The target is the ribonuclease P protein component from Silvanigrellales.

Target sequence: MCSEAILTISKITNFSEFYANATKSRSEYFLTYMSFHKRSDANKSFKFAIVASKKGVHKRAVKRNRVRRRLKNALNQCLKSFELPSGIDIQLLFMANRNVLEAPWEDLLKAINYALQKSVKKCSFTLEQKV

Starting minibinder: NENLSPGERAAREQREMDMLMEHFEEQIRKFKKAGQLEEMQKFADAAFGISVKDYGFSEAEWRSFFERALAAQ

Structures and outcomes alike come from comparing computed predictions, not from measurements.

## Mutant 1

The starting design, the first template, receives E16→W, E22→S and F43→M. Binder E16 forms a salt bridge with target R26, E22 hydrogen-bonds to the target's K54–K55 loop backbone, and F43 rests against target F15 and Y19. As a result of these mutations, predicted affinity decreases sharply. No reliable binding mode emerges, possibly in part because serine is too short to reach the loop backbone.

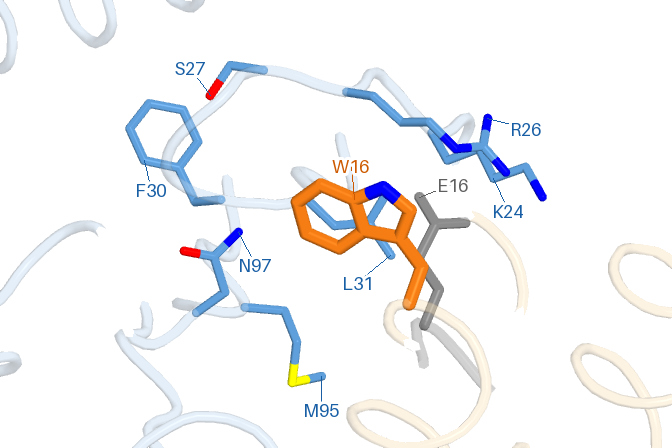
E16→W near target R26 and L31, with the old side chain gray, the new one orange and target residues blue. These views use one predicted model apiece and draw its polar contacts as dashes; the description keeps to bonds found in a majority of the models.

## Mutant 2

E16→L and E22→F make the partners of target R26 and the loop hydrophobic, while K53→E replaces a hydrogen-bond donor to the target's A22 backbone. Against the template, predicted binding is at a large disadvantage. The binder's placement is uncertain, perhaps because none of the new side chains can reproduce those polar bonds.

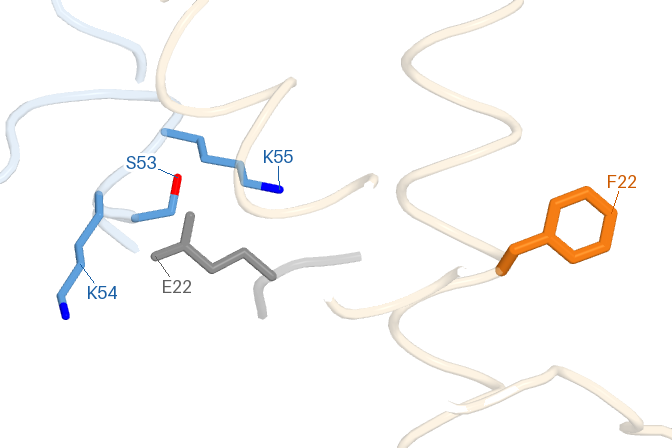
E22→F, overlaid on the template's pose, beside target S53, K54 and K55.

## Mutant 3

E16→D shortens the partner of target R26, L20→Y enlarges a residue against target Y33, and Y55→V removes a ring grazing target K24, L31 and Y33. What this does to modelled binding is weaken it greatly. The new contacts are unresolved, though tyrosine may fit poorly in leucine's space.

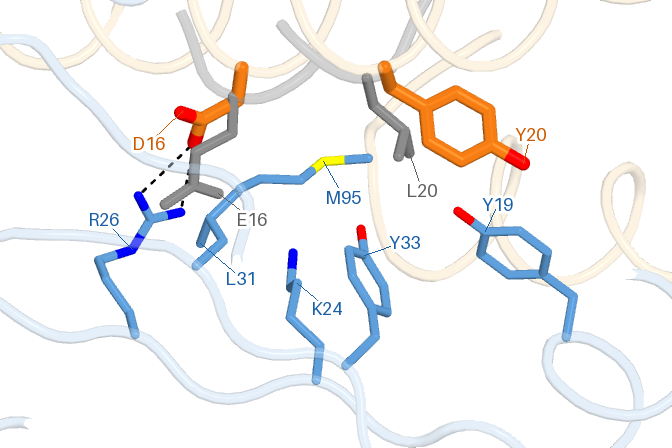
E16→D and L20→Y near target R26, L31 and Y33.

## Mutant 4

Helix 1 takes R12→E beside target R26, M19→F against target G56, M95 and N97, and F24→Y against target Y19. As a result, expected affinity falls steeply, leaving no dependable pose. Removing the like-charge pairing with target R26 looks sensible, but any benefit may be outweighed by the bulkier side chains.

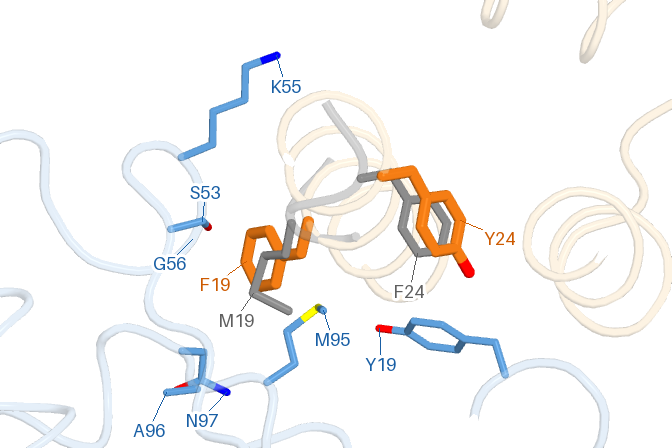
M19→F and F24→Y near target Y19, G56 and M95.

## Mutant 5

E13→D and Q27→E alter helix 1 residues with no consistent target contact, and K53→R changes the donor to the target's A22 backbone. In predicted binding, the advantage goes to the mutant, which becomes the template.

Binder D13 forms a salt bridge with target R26, E27 meets target F15, and R53 keeps the backbone bond. Binder D18 also settles against target K55. The added contacts plausibly explain the gain, although no mutation is tested alone.

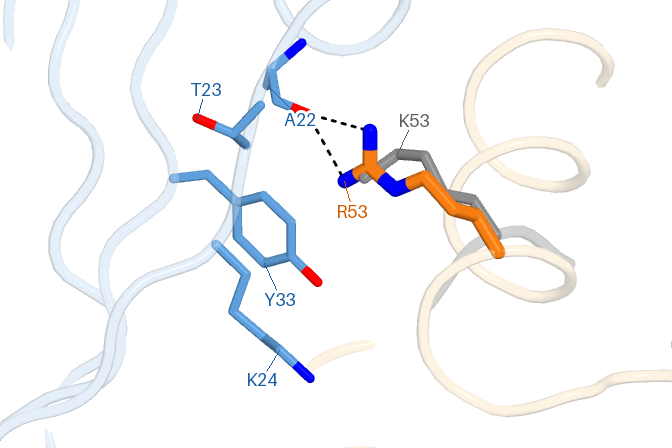
K53→R near target A22, T23 and K24.

## Mutant 6

E16→W replaces an acid contacting target R26 and L31, M19→I alters the contact with target G56 and M95, and Y55→W enlarges a ring skimming target K24, L31 and Y33. Their effect on computed binding is to leave it about as is, and the template stays.

Binder W16 lies across target R26, F30, L31 and N97, I19 keeps methionine's partners, and W55 meets target K24 and L31 and hydrogen-bonds to Y33. This packing may offset the loss of the E16 salt bridge and of binder E22's bond to target K54.

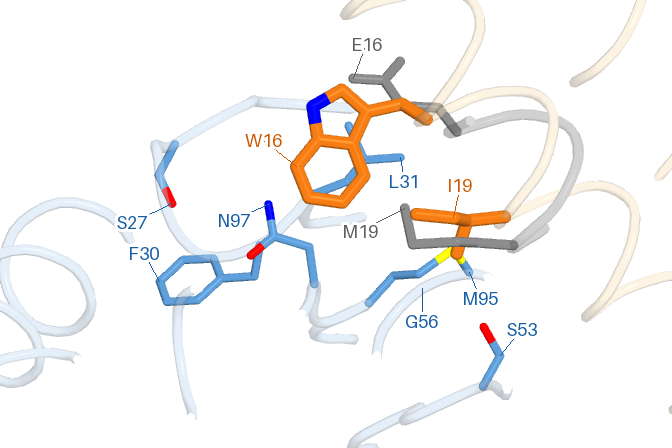
E16→W and M19→I near target F30, L31, G56 and M95.

## Mutant 7

R12→H changes a neighbor of target R26, E39→H a residue brushing target S16, and R53→P the donor to target A22. With these mutations, predicted affinity decreases greatly. No trustworthy pose results. Proline is a reasonable suspect, since it cannot donate that hydrogen bond and tends to disrupt helices.

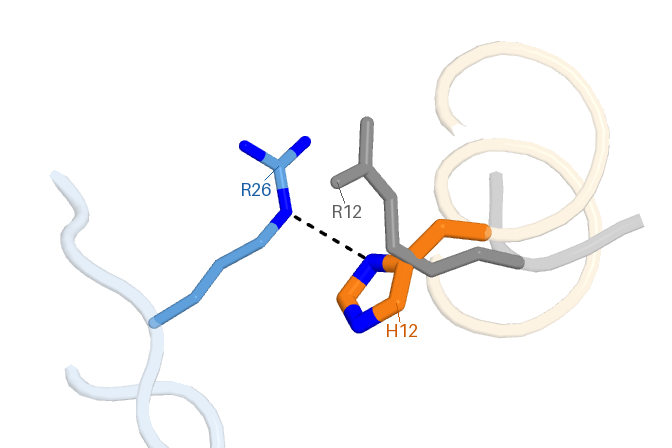
R12→H beside target R26.

## Mutant 8

E22→K reverses the charge facing the target loop, F24→Y adds a hydroxyl near target Y19, and A46→M enlarges a residue against target S16 and Y19. Compared for modelled binding, the template wins by far. The mutant's position is unclear, but repulsion from the loop's lysines and crowding around binder position 46 are both plausible.

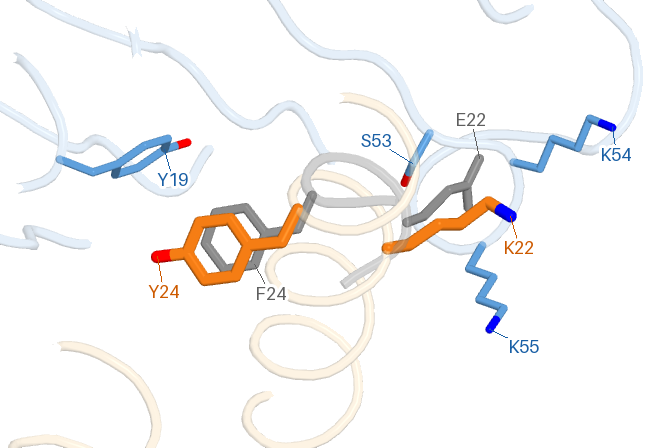
E22→K and F24→Y, overlaid on the template's pose, near target Y19, K54 and K55.

## Mutant 9

F24→W and F43→V resize two residues touching target Y19, while D54→L replaces an acid that contacts target K24 and hydrogen-bonds to target Y33. What they do to predicted binding is weaken it severely. With no convincing complex to inspect, disturbed aromatic packing and a lost hydrogen bond remain inferences.

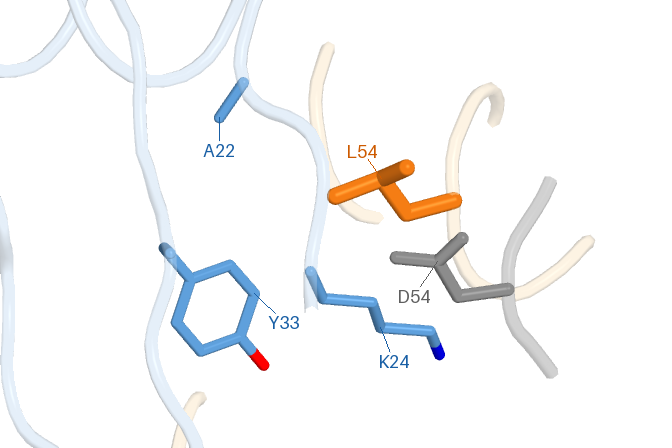
D54→L near target A22, K24 and Y33.

## Mutant 10

R12→D sits beside target R26, E39→S at the fringe of target S16, and R53→Y at the bond to target A22. As a result of the three, computed affinity drops far below the template's. The docking is unreliable, though tyrosine may be unable to reach the backbone as lysine and arginine do.

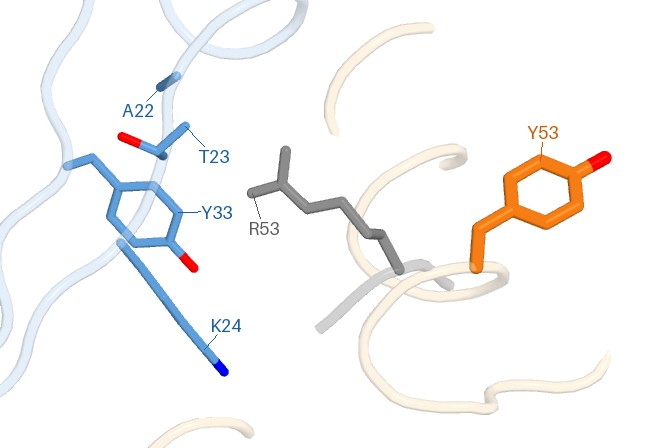
R53→Y near target A22, T23 and K24.

## Mutant 11

Helix 1 receives M19→T against target G56 and M95, L20→I against target Y33, and E22→Y at the target loop. Between mutant and template, predicted binding strongly favors the template.

Binder T19 keeps only target M95, I20 touches target Y33 and M95, and Y22 retains only target S53. Binder Y55 gains a hydrogen bond to target Y33, but E27 leaves target F15. Losing the loop's backbone bonds probably contributes.

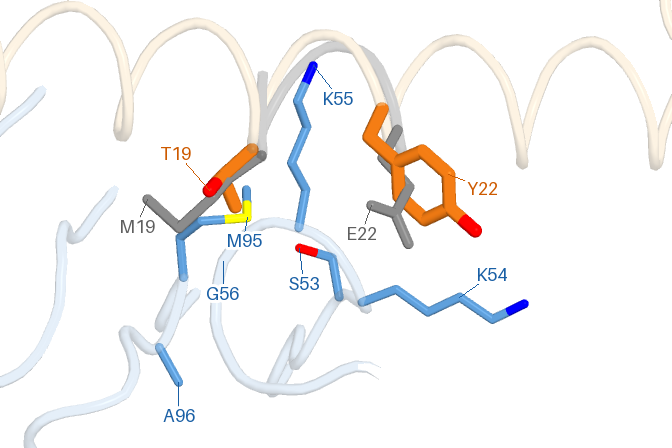
M19→T and E22→Y near target S53, K54, K55 and M95.

## Mutant 12

R12→E, beside target R26, and K42→S, marginally touching target S16, accompany H23→M. Binder H23 nestles among target F15, Y19, V51 and M95 and hydrogen-bonds to that tyrosine. The effect on expected binding is to weaken it drastically. No clear pose is found, perhaps partly because methionine lacks histidine's flat, hydrogen-bonding ring.

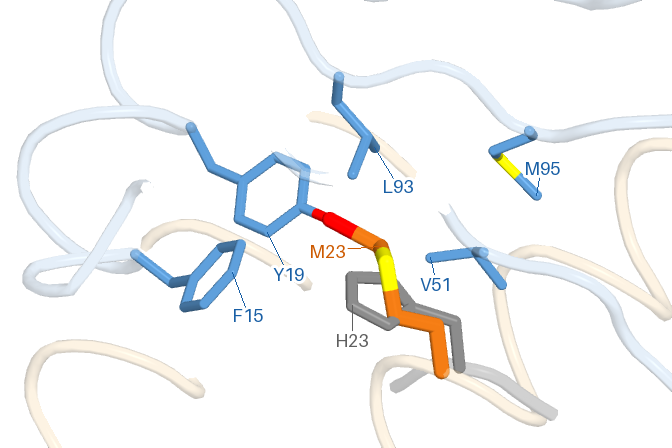
H23→M among target F15, Y19, V51 and M95.

## Mutant 13

I50→V trims a helix 2 residue against target Y19 and Y33, while V52→A and L70→V shrink residues without stable target contacts. As a result, predicted affinity increases, and this mutant becomes the template. Binder V50 keeps both partners and the other two gain none, so the contacts do not explain the improvement.

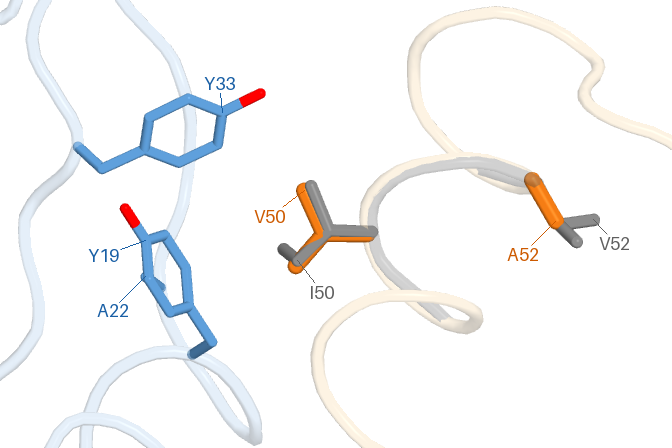
I50→V and V52→A with target Y19, A22 and Y33.

## Mutant 14

F31→L, S51→L and E59→A change one residue in each helix, none in steady contact with the target. Against the template, the mutant has the advantage in modelled binding and takes its place.

The new residues also stay off the target, but binder L20 now reaches target M95 and binder E39 hydrogen-bonds to target S16. A subtle repacking of the helices may be responsible.

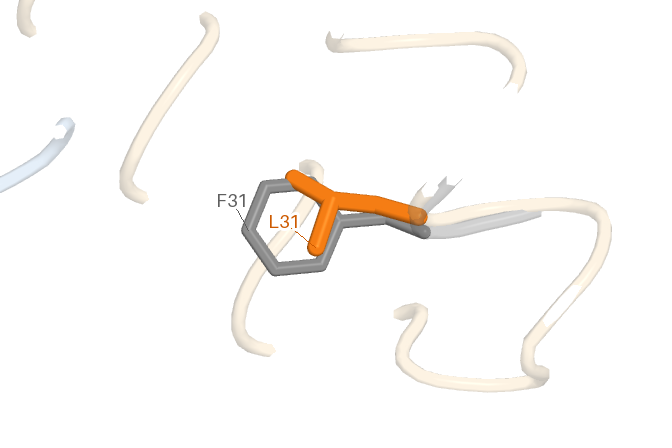
F31→L, with no target residue close enough to draw.

## Mutant 15

E16→D shortens a partner of target R26 and L31, L20→V shrinks the residue on target Y33 and M95, and V50→Y enlarges the one on target Y19 and Y33. What this does to predicted binding is weaken it greatly.

Binder D16 keeps its salt bridge and Y50 adds a hydrogen bond to target Y33, but V20 loses that ring. Binder D13, F43 and A46 lose contacts with target R26, S16 and Y19, respectively, suggesting that the resized side chains unsettle both helices.

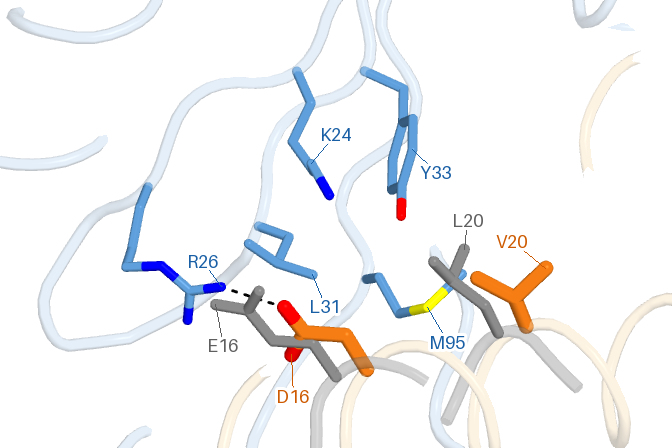
E16→D and L20→V near target R26, Y33 and M95.

## Mutant 16

D13→E lengthens an acid paired with target R26, E22→W replaces the loop's hydrogen-bond partner, and K42→E reverses a charge grazing target S16. As a result, computed affinity decreases steeply.

The new residues merely brush target R26, S53 and S16, respectively. Binder D18, H23 and E27 also lose packing contacts. Giving up both the salt bridge and the loop bonds probably loosens helix 1.

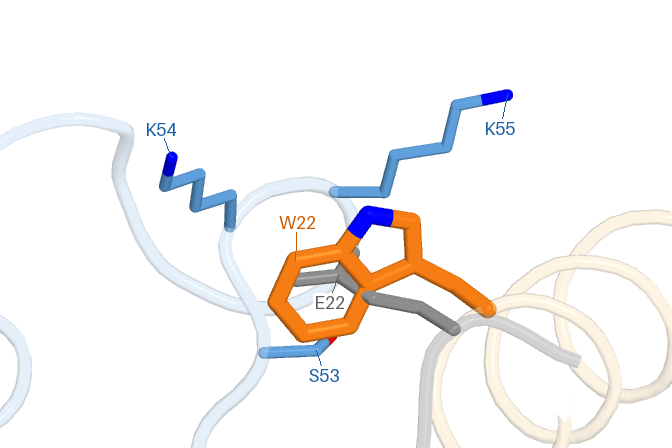
E22→W beside target S53, K54 and K55.

## Mutant 17

Helix 2 takes K42→D at the edge of target S16, A46→W against target S16 and Y19, and D54→Q at the contact with target K24 and Y33. In expected binding, the template holds a large advantage. The mutant cannot be placed reliably, and tryptophan may simply be too large for alanine's spot.

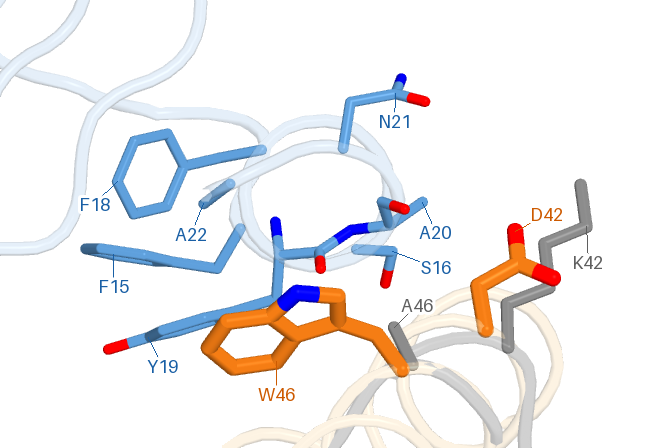
A46→W and K42→D, overlaid on the template's pose, near target S16, Y19 and A20.

## Mutant 18

R12→E and E16→W change two neighbors of target R26, and D18→K reverses the charge against target K55. Their effect on predicted binding is to weaken it sharply.

Binder E12 and K18 make no lasting contact, while W16 lies on target F30, L31, M95, A96 and N97. Binder E22 and E27 lose packing against target K54 and F15. Since mutant 6 tolerates W16, the charge reversals, or the absence of that mutant's other changes, may explain the drop.

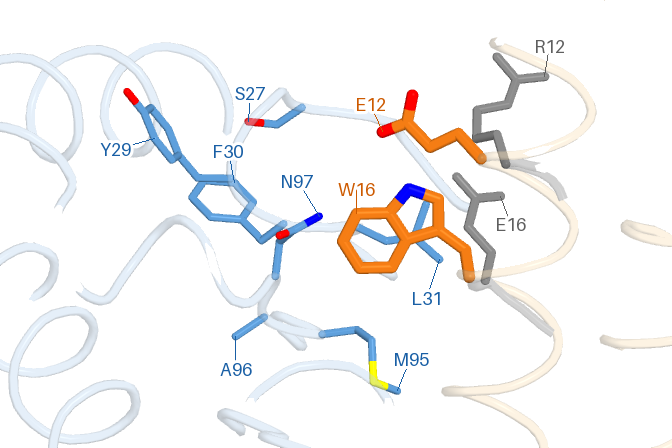
E16→W and R12→E with target F30, L31, M95 and N97.

## Mutant 19

E22→T shortens the loop's partner, E39→Q alters a hydrogen bond to target S16, and K42→N changes a residue lightly touching that serine. As a result of these mutations, modelled affinity decreases greatly.

Binder T22 reaches only target S53, Q39 disengages, N42 stays marginal, and E27 leaves target F15. The lost hydrogen bonds on both helices are a likely cause.

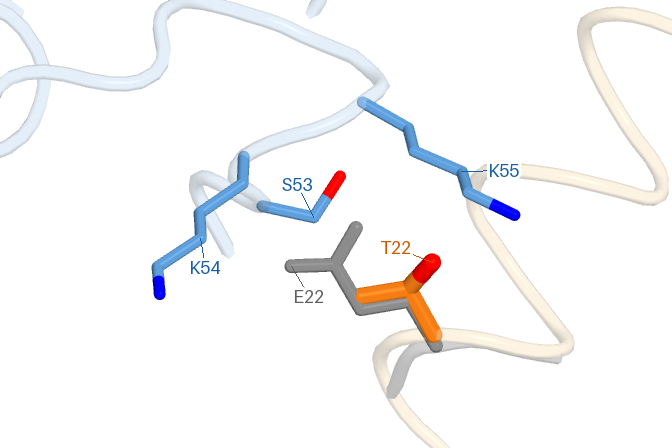
E22→T beside target S53, K54 and K55.

## What this target wants

The best design is mutant 14, which accumulates the mutations of mutants 5, 13 and 14 and is predicted to bind far better than the start, in a confidently modelled pose.

Final sequence: NENLSPGERAARDQREMDMLMEHFEEEIRKLKKAGQLEEMQKFADAAFGVLARDYGFSAAEWRSFFERAVAAQ

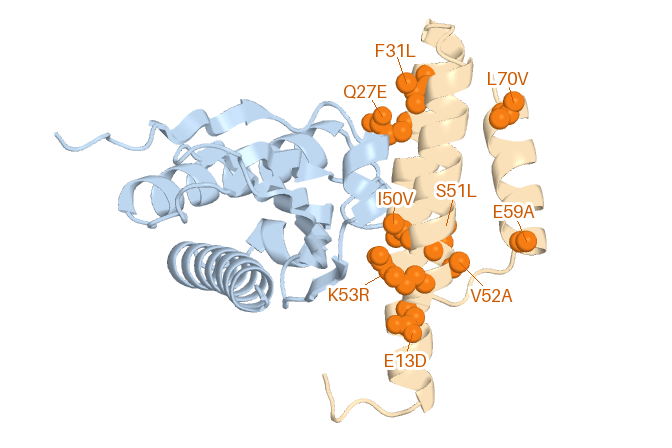
The final complex, with the target pale blue, the binder pale orange and side chains that differ from the start as orange spheres.

The predictions favor a closely fitted, mostly hydrophobic center over target F15, Y19, Y33 and M95. The binder supplies M19 and L20, a hydrogen-bonding H23, aromatic F24 and F43, a small A46 and an aliphatic V50.

Around this center, they favor acids facing the target's basic residues: binder D13 and E16 at target R26, binder D18 and E22 at the K54–K55 loop, and binder D54 at target K24 and Y33. Binder E27 and E39 contact target F15 and S16, and a long donor such as binder R53 suits the target's A22 backbone.

The changes to avoid are replacing binder E22, resizing L20, F24 or F43, enlarging A46, and removing the hydrogen-bonding groups of H23, R53 or D54. Every mutant replacing binder R12 also fares far worse, despite its like charge with target R26. These warnings rest on combined mutations, so individual blame is uncertain. The predicted gains come from conservative interface substitutions and changes outside the existing contacts.